Engineer: Which surface does this nanobody cover? Its target is a DUF465 domain-containing protein from Candidatus Tectomicrobia.

Target: MLDGIDTALIERAQQESDEFCQLLEAHQAYEAQLSAYDELSYLSEAQEVERKRLQKLKLQGKDRMVAILNQYQLSKS

Starting nanobody: EVQLVESGGGLVQPGGSLRLSCTASGMDFRLNVMGWYRQAPGNQRELAATISSTGVTSYADSVKGRFTISRDKNTVYLQMNSLKPEDTAVYYCHLVIFLGGGGIASYWGQGTQVTVSS

Folding the sequences together gives this model.
Amino acid sequence: MLDGIDTALIERAQQESDEFCQLLEAHQAYEAQLSAYDELSYLSEAQEVERKRLQKLKLQGKDRMVAILNQYQLSKS
Amino acid sequence: EVQLVESGGGLVQPGGSLRLSCTASGMDFRLNVMGWYRQAPGNQRELAATISSTGVTSYADSVKGRFTISRDKNTVYLQMNSLKPEDTAVYYCHLVIFLGGGGIASYWGQGTQVTVSS
Repeated sequence: MLDGIDTALIERAQQESDEFCQLLEAHQAYEAQLSAYDELSYLSEAQEVERKRLQKLKLQGKDRMVAILNQYQLSKS
Repeated sequence: EVQLVESGGGLVQPGGSLRLSCTASGMDFRLNVMGWYRQAPGNQRELAATISSTGVTSYADSVKGRFTISRDKNTVYLQMNSLKPEDTAVYYCHLVIFLGGGGIASYWGQGTQVTVSS
């Protein structure tokens, strides 16, 4: 998800931003759940809605994490 | 406001069973993921199992077939069978709530010790 991003930057965000930590923890939950959906041969209507919402939330969370990391990158310079 | 109350840990012999429970209070649980993580001494905290609002479950390979996660509304359970010494850890209840407008909140319980030892 955050491949190619400086590990020191990620560690700084984890230490200094409660929002980043919550996004990262939520992302781990999204990934585990979405992987489970990939293994199911059938989803109920409610499960299809839930999967789509989790996919959207995962994308939104990734975008927000990148935005936070960019803030730390800029303050570094 | 949001609180997670865990119970069910303890000392058990290899091959034994324990059932953990965690009750969440102080919120509306329309869309959420609940789960259990564990942390053994000297290790990073790792995911053991998760369950969604619609009952979709996911397990770490190390516990698959031995642990069963289930939920009843705001309470999540972890049935741990065929326990091994390597399952010894502090087990943490985890809750992720999906707020309106795309926000999220993540909550952790205080942890409950599970010790598997002869």

Analyst: A largely helical face, where alanines, leucines and tyrosines lie among glutamines and charged residues. Every structure and binding verdict here comes from computation, not experiment. Numbering is sequential along each chain, with no antibody scheme.

Engineer: Good or bad for binding: Ser52→Thr/Ser106→Gly?

Analyst: Very bad, by prediction. Binder Ser52 hydrogen-bonds to target Gln33 and Glu50, and Ser106 to target Gln22 and Glu25. The mutant has no reliable pose. Threonine's methyl may crowd its site, while glycine removes a hydroxyl.

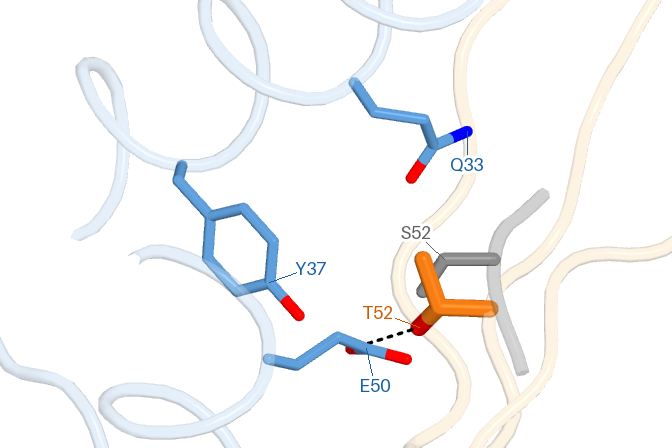
Ser52→Thr, with the old side chain gray, the new one orange, and target Gln33, Tyr37 and Glu50 blue. In every panel, a dashed line is a polar contact in that particular model; the discussion ignores those that don't recur across predictions.

Engineer: Is Thr54→Lys/Ser106→Glu a better binder than the start?

Analyst: No, it's predicted to be far poorer, with no dependable placement. Binder Thr54 hydrogen-bonds to target Tyr37 and Glu50. Lysine may be too long there, and Glu106 could repel target Glu25.

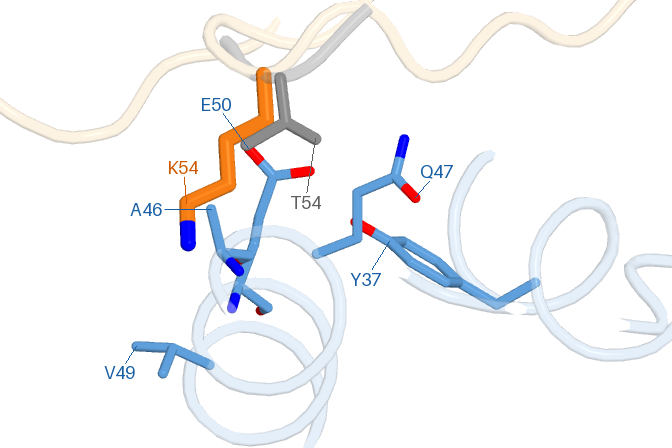
Thr54→Lys overlaid on the earlier pose, near target Tyr37, Gln47 and Glu50.

Engineer: Does Leu31→Asp/Ser52→Thr sacrifice binding strength?

Analyst: Yes, predicted strength falls sharply, and the new contacts are uncertain. Binder Leu31 rests against target Glu50 and Arg53. Aspartate might attract the arginine but repel the glutamate, and Thr52 could also contribute.

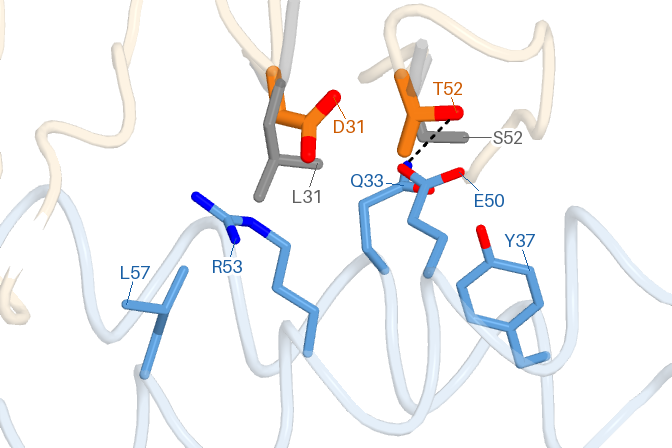
Leu31→Asp/Ser52→Thr beside target Gln33, Glu50 and Arg53.

Engineer: Does Val33→Ile/Val56→Phe impair binding?

Analyst: No, predicted binding improves greatly, and this becomes the working design. Ile33 still touches target Ala29 and Gln33. Phe56 keeps the backbone hydrogen bond to target Gln33 and the packing against Tyr37 and Leu40, trading Gln47 for Ala36. Binder Lys64 gains a salt bridge to target Glu39, while binder Ser53 and Thr54 lose some contacts. Larger nonpolar side chains may fill the interface better, though neither mutation is isolated.

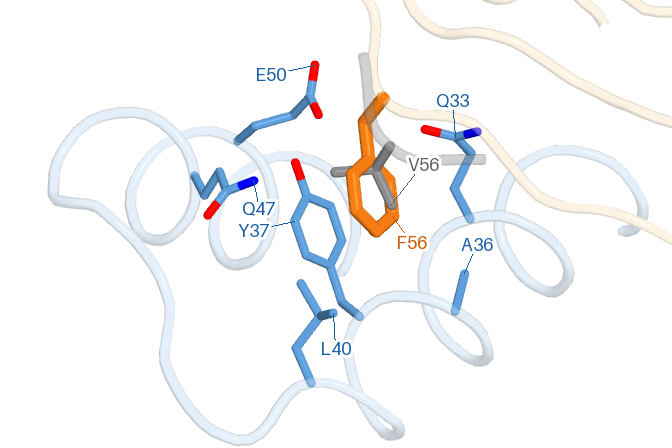
Val56→Phe among target Gln33, Ala36, Tyr37 and Leu40.

Engineer: Would Ser52→Thr/Phe56→Lys bind better or worse than the working design?

Analyst: Far worse in the model, without a convincing pose. Lysine replaces the ring on target Ala36, Tyr37 and Leu40 with a charged chain, probably a poor match. Threonine may disturb binder Ser52's bond to target Glu50.

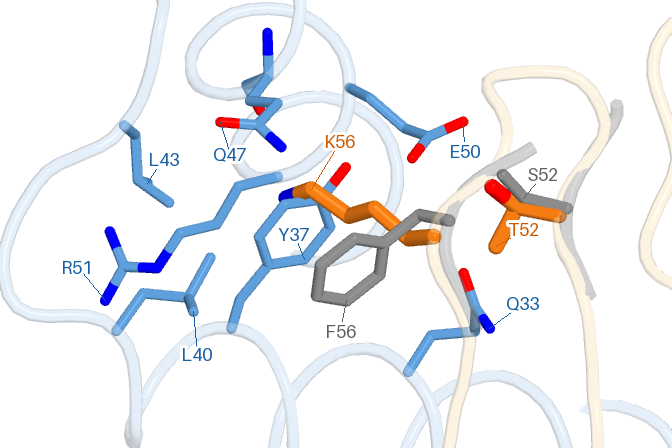
Ser52→Thr/Phe56→Lys overlaid on the earlier pose, near target Tyr37, Leu40 and Glu50.

Engineer: Is Thr57→Asn good or bad for binding?

Analyst: Bad, the prediction says. Either residue only grazes target Gln33 and Ala36, so the contacts don't explain the loss.

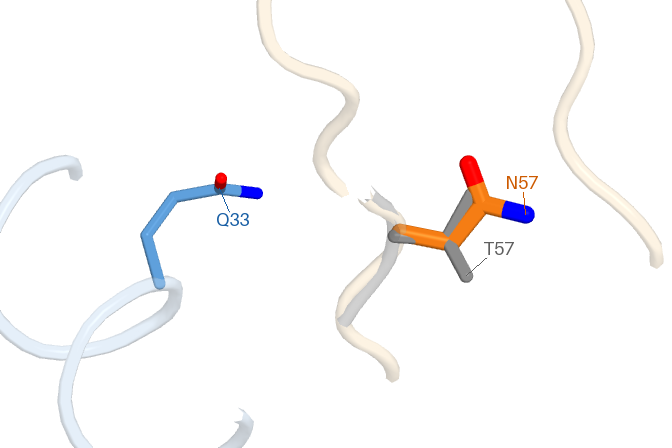
Thr57→Asn beside target Gln33.

Engineer: Does Ile33→Tyr/Ala105→Gly make a better binder?

Analyst: No, a much poorer one is expected, and its placement is unresolved. Binder Ile33 sits against target Ala29 and Gln33, where tyrosine may not fit. Ala105 only brushes target Gln22, but glycine could loosen the binder's CDR3 loop.

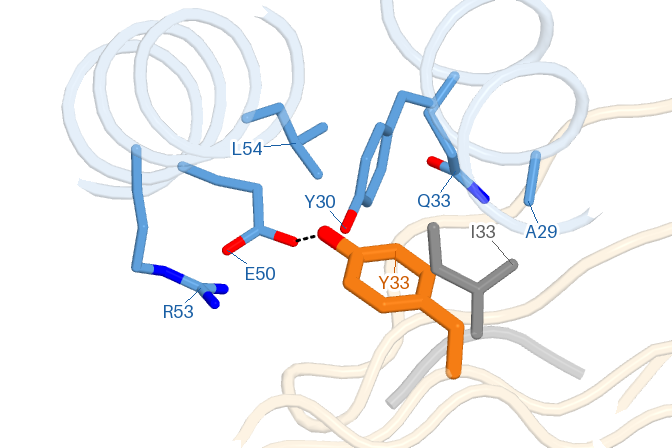
Ile33→Tyr near target Ala29, Tyr30 and Gln33.

Engineer: Does Val96→Tyr/Phe98→Gln cost binding strength?

Analyst: Yes, a great deal as modelled, with no trustworthy pose. Binder Val96 meets target Ala26, and Phe98 covers target Tyr30, Leu54 and Leu57. Tyrosine may overfill the first site, while glutamine brings polarity to a hydrophobic patch.

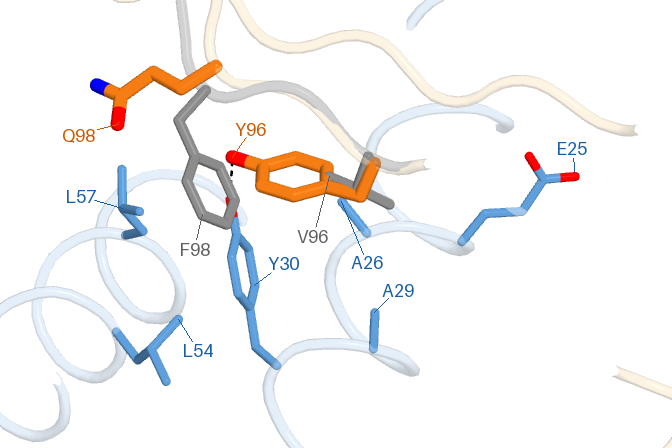
Val96→Tyr/Phe98→Gln with target Ala26, Tyr30, Leu54 and Leu57.

Engineer: Does Phe98→Ile impair binding?

Analyst: No, it improves predicted binding and joins the working design. Of the ring's target partners, Ile98 keeps only Leu57, but binder Ile33 now reaches target Tyr30. Binder Ser52 and Thr54 lose hydrogen bonds to target Glu50. A smaller side chain that stays nonpolar may let its neighbors settle, though the contacts don't fully explain the gain.

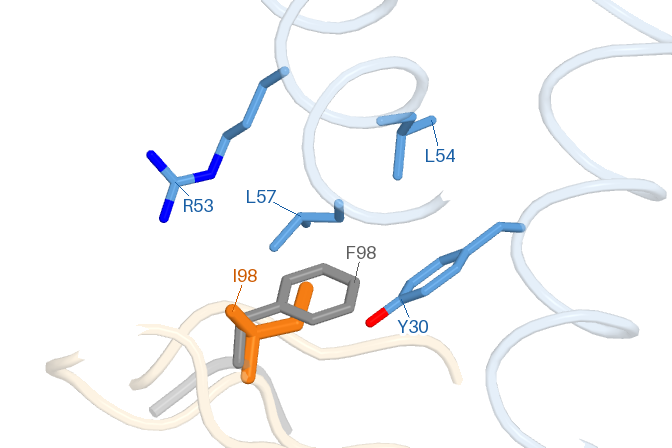
Phe98→Ile near target Tyr30, Leu54 and Leu57.

Engineer: Would Phe56→Trp/Ser58→Arg bind better or worse?

Analyst: Much worse by prediction, with no clear binding mode. Binder Ser58 nestles against target Ala32 and hydrogen-bonds to its backbone. Arginine probably cannot sit that close, and tryptophan may strain the Phe56 site.

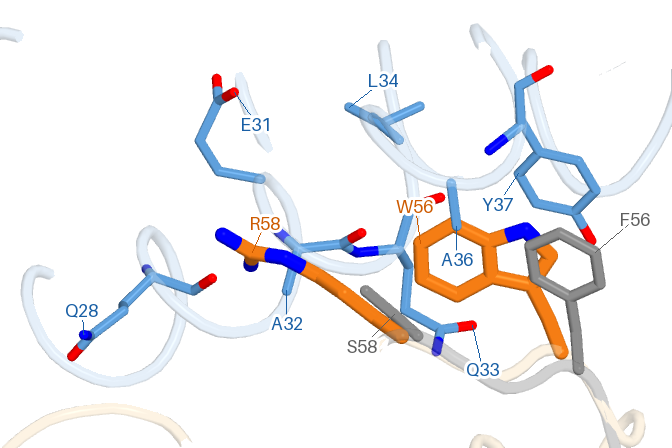
Phe56→Trp/Ser58→Arg overlaid on the earlier pose, near target Ala32, Ala36 and Tyr37.

Engineer: Good or bad: Gly102→Arg/Ser106→Asn?

Analyst: Very bad as computed, and the pose is uncertain. Binder Gly102 skims target Gln60, while Ser106 touches target Gln22 and hydrogen-bonds to Glu25. Arginine could distort the loop, and asparagine could misalign that bond.

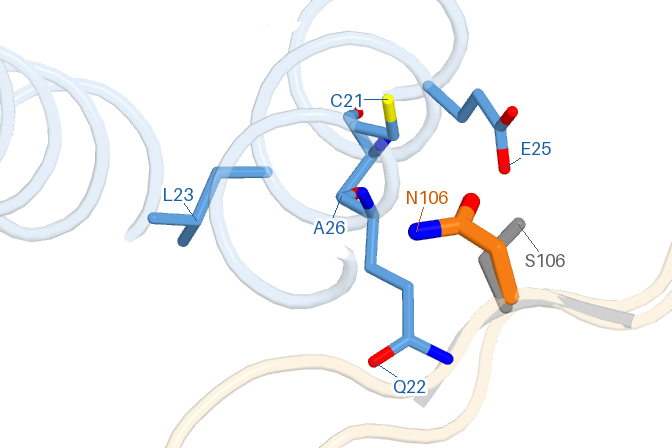
Ser106→Asn overlaid on the earlier pose, beside target Gln22 and Glu25.

Engineer: Does Phe56→Trp alone sacrifice strength?

Analyst: Yes, the predicted loss is large. Tryptophan keeps phenylalanine's contacts and adds target Gln47, while the binder's own Tyr37 loses contact with target Gln28. The local contacts offer no clear cause; perhaps the bigger ring shifts the binder.

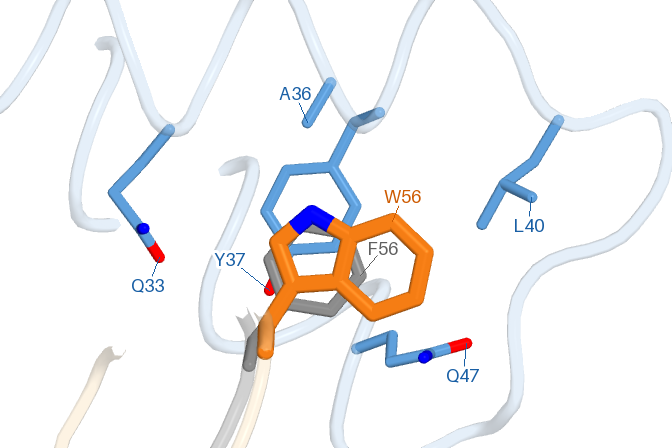
Phe56→Trp among target Ala36, Tyr37, Leu40 and Gln47.

Engineer: Does Ile98→Lys/Ile104→Val impair binding?

Analyst: Yes, severely in the model, leaving no reliable pose. Binder Ile98 lies against target Leu57, and Ile104 against target Leu23 and Tyr30. Charging one and shortening the other plausibly weakens this hydrophobic packing.

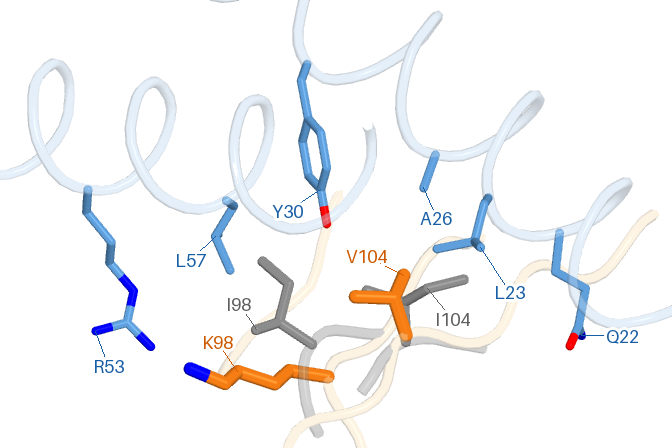
Ile98→Lys/Ile104→Val overlaid on the earlier pose, near target Leu23, Tyr30 and Leu57.

Engineer: Would Ile51→His bind better or worse than the working design?

Analyst: It's expected to bind far worse. Both residues hardly reach target Gln33, and binder Tyr37 again loses target Gln28. The effect may be indirect, through the binder's internal packing.

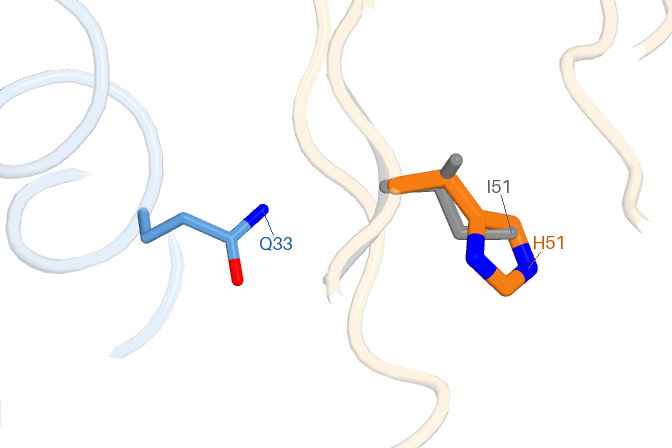
Ile51→His beside target Gln33.

Engineer: Is Ile33→Phe/Ala105→Thr good or bad for binding?

Analyst: Very bad by prediction, with no settled placement. Binder Ile33 fits against target Ala29, Tyr30 and Gln33, whereas Ala105 is peripheral. As with tyrosine, a ring may crowd position 33, but both mutants also alter position 105.

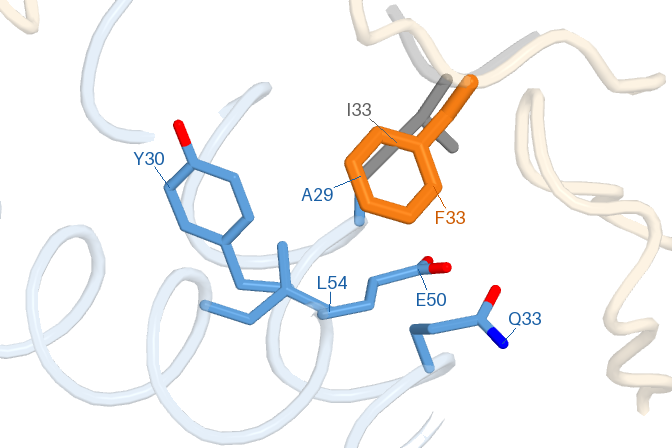
Ile33→Phe near target Ala29, Tyr30 and Gln33.

Engineer: Is Leu31→Gln/Thr54→Ile a better binder than the working design?

Analyst: Yes, it's predicted to be better, and both mutations are kept. Gln31 preserves the contact with target Arg53. Thr54 has no steady partner by this stage, whereas Ile54 lies against target Ala46, Gln47 and Glu50. Binder Ser52 regains its bond to target Glu50, though Ile33 loses target Gln33. The new packing plausibly helps, but the two mutations can't be credited separately.

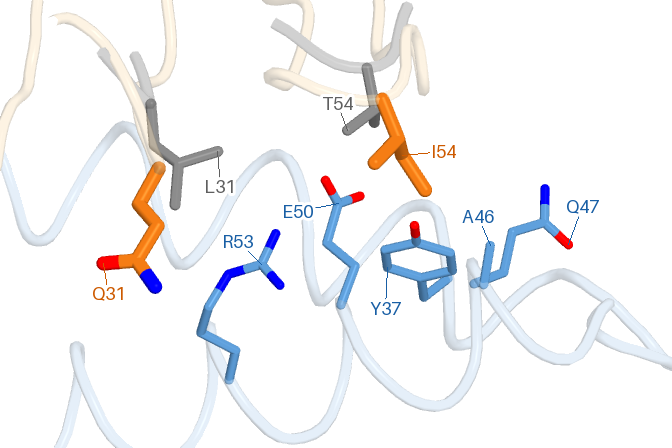
Leu31→Gln/Thr54→Ile with target Ala46, Gln47, Glu50 and Arg53.

Engineer: Which design is best overall?

Analyst: The one carrying Leu31→Gln/Val33→Ile/Thr54→Ile/Val56→Phe/Phe98→Ile. It is predicted to bind far better than the start, with a confidently modelled interface.

Its sequence: EVQLVESGGGLVQPGGSLRLSCTASGMDFRQNIMGWYRQAPGNQRELAATISSIGFTSYADSVKGRFTISRDKNTVYLQMNSLKPEDTAVYYCHLVIILGGGGIASYWGQGTQVTVSS

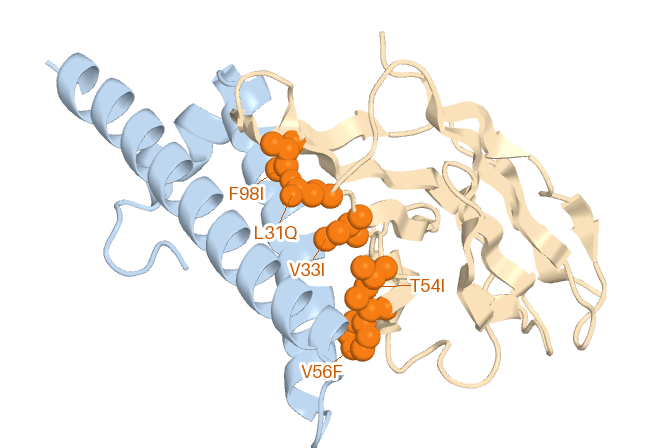
The final complex, with the target pale blue, the binder pale orange and the side chains that differ from the start as orange spheres.

Engineer: What does this target want from a binder?

Analyst: The predictions favor nonpolar side chains of well-matched size. Binder Phe56 covers target Ala36, Tyr37 and Leu40, Ile33 meets target Ala29 and Tyr30, and Ile54 lies by target Ala46. In CDR3, Val96, Ile98 and Ile104 together cover target Leu23, Ala26, Tyr30 and Leu57.

Small hydroxyl side chains supply hydrogen bonds around that packing: binder Thr50, Ser52, Ser58 and Ser106 reach target Gln33, Glu50, the Ala32 backbone and Glu25, respectively. Binder Trp108 also bonds to that Glu25.

On the binder, the predictions disfavor Trp56, His51 and Asn57, each on its own. Rings at 33 or 96, lysine at 54, 56 or 98, and replacements for those serines also look unfavorable, though that evidence comes only from paired mutations.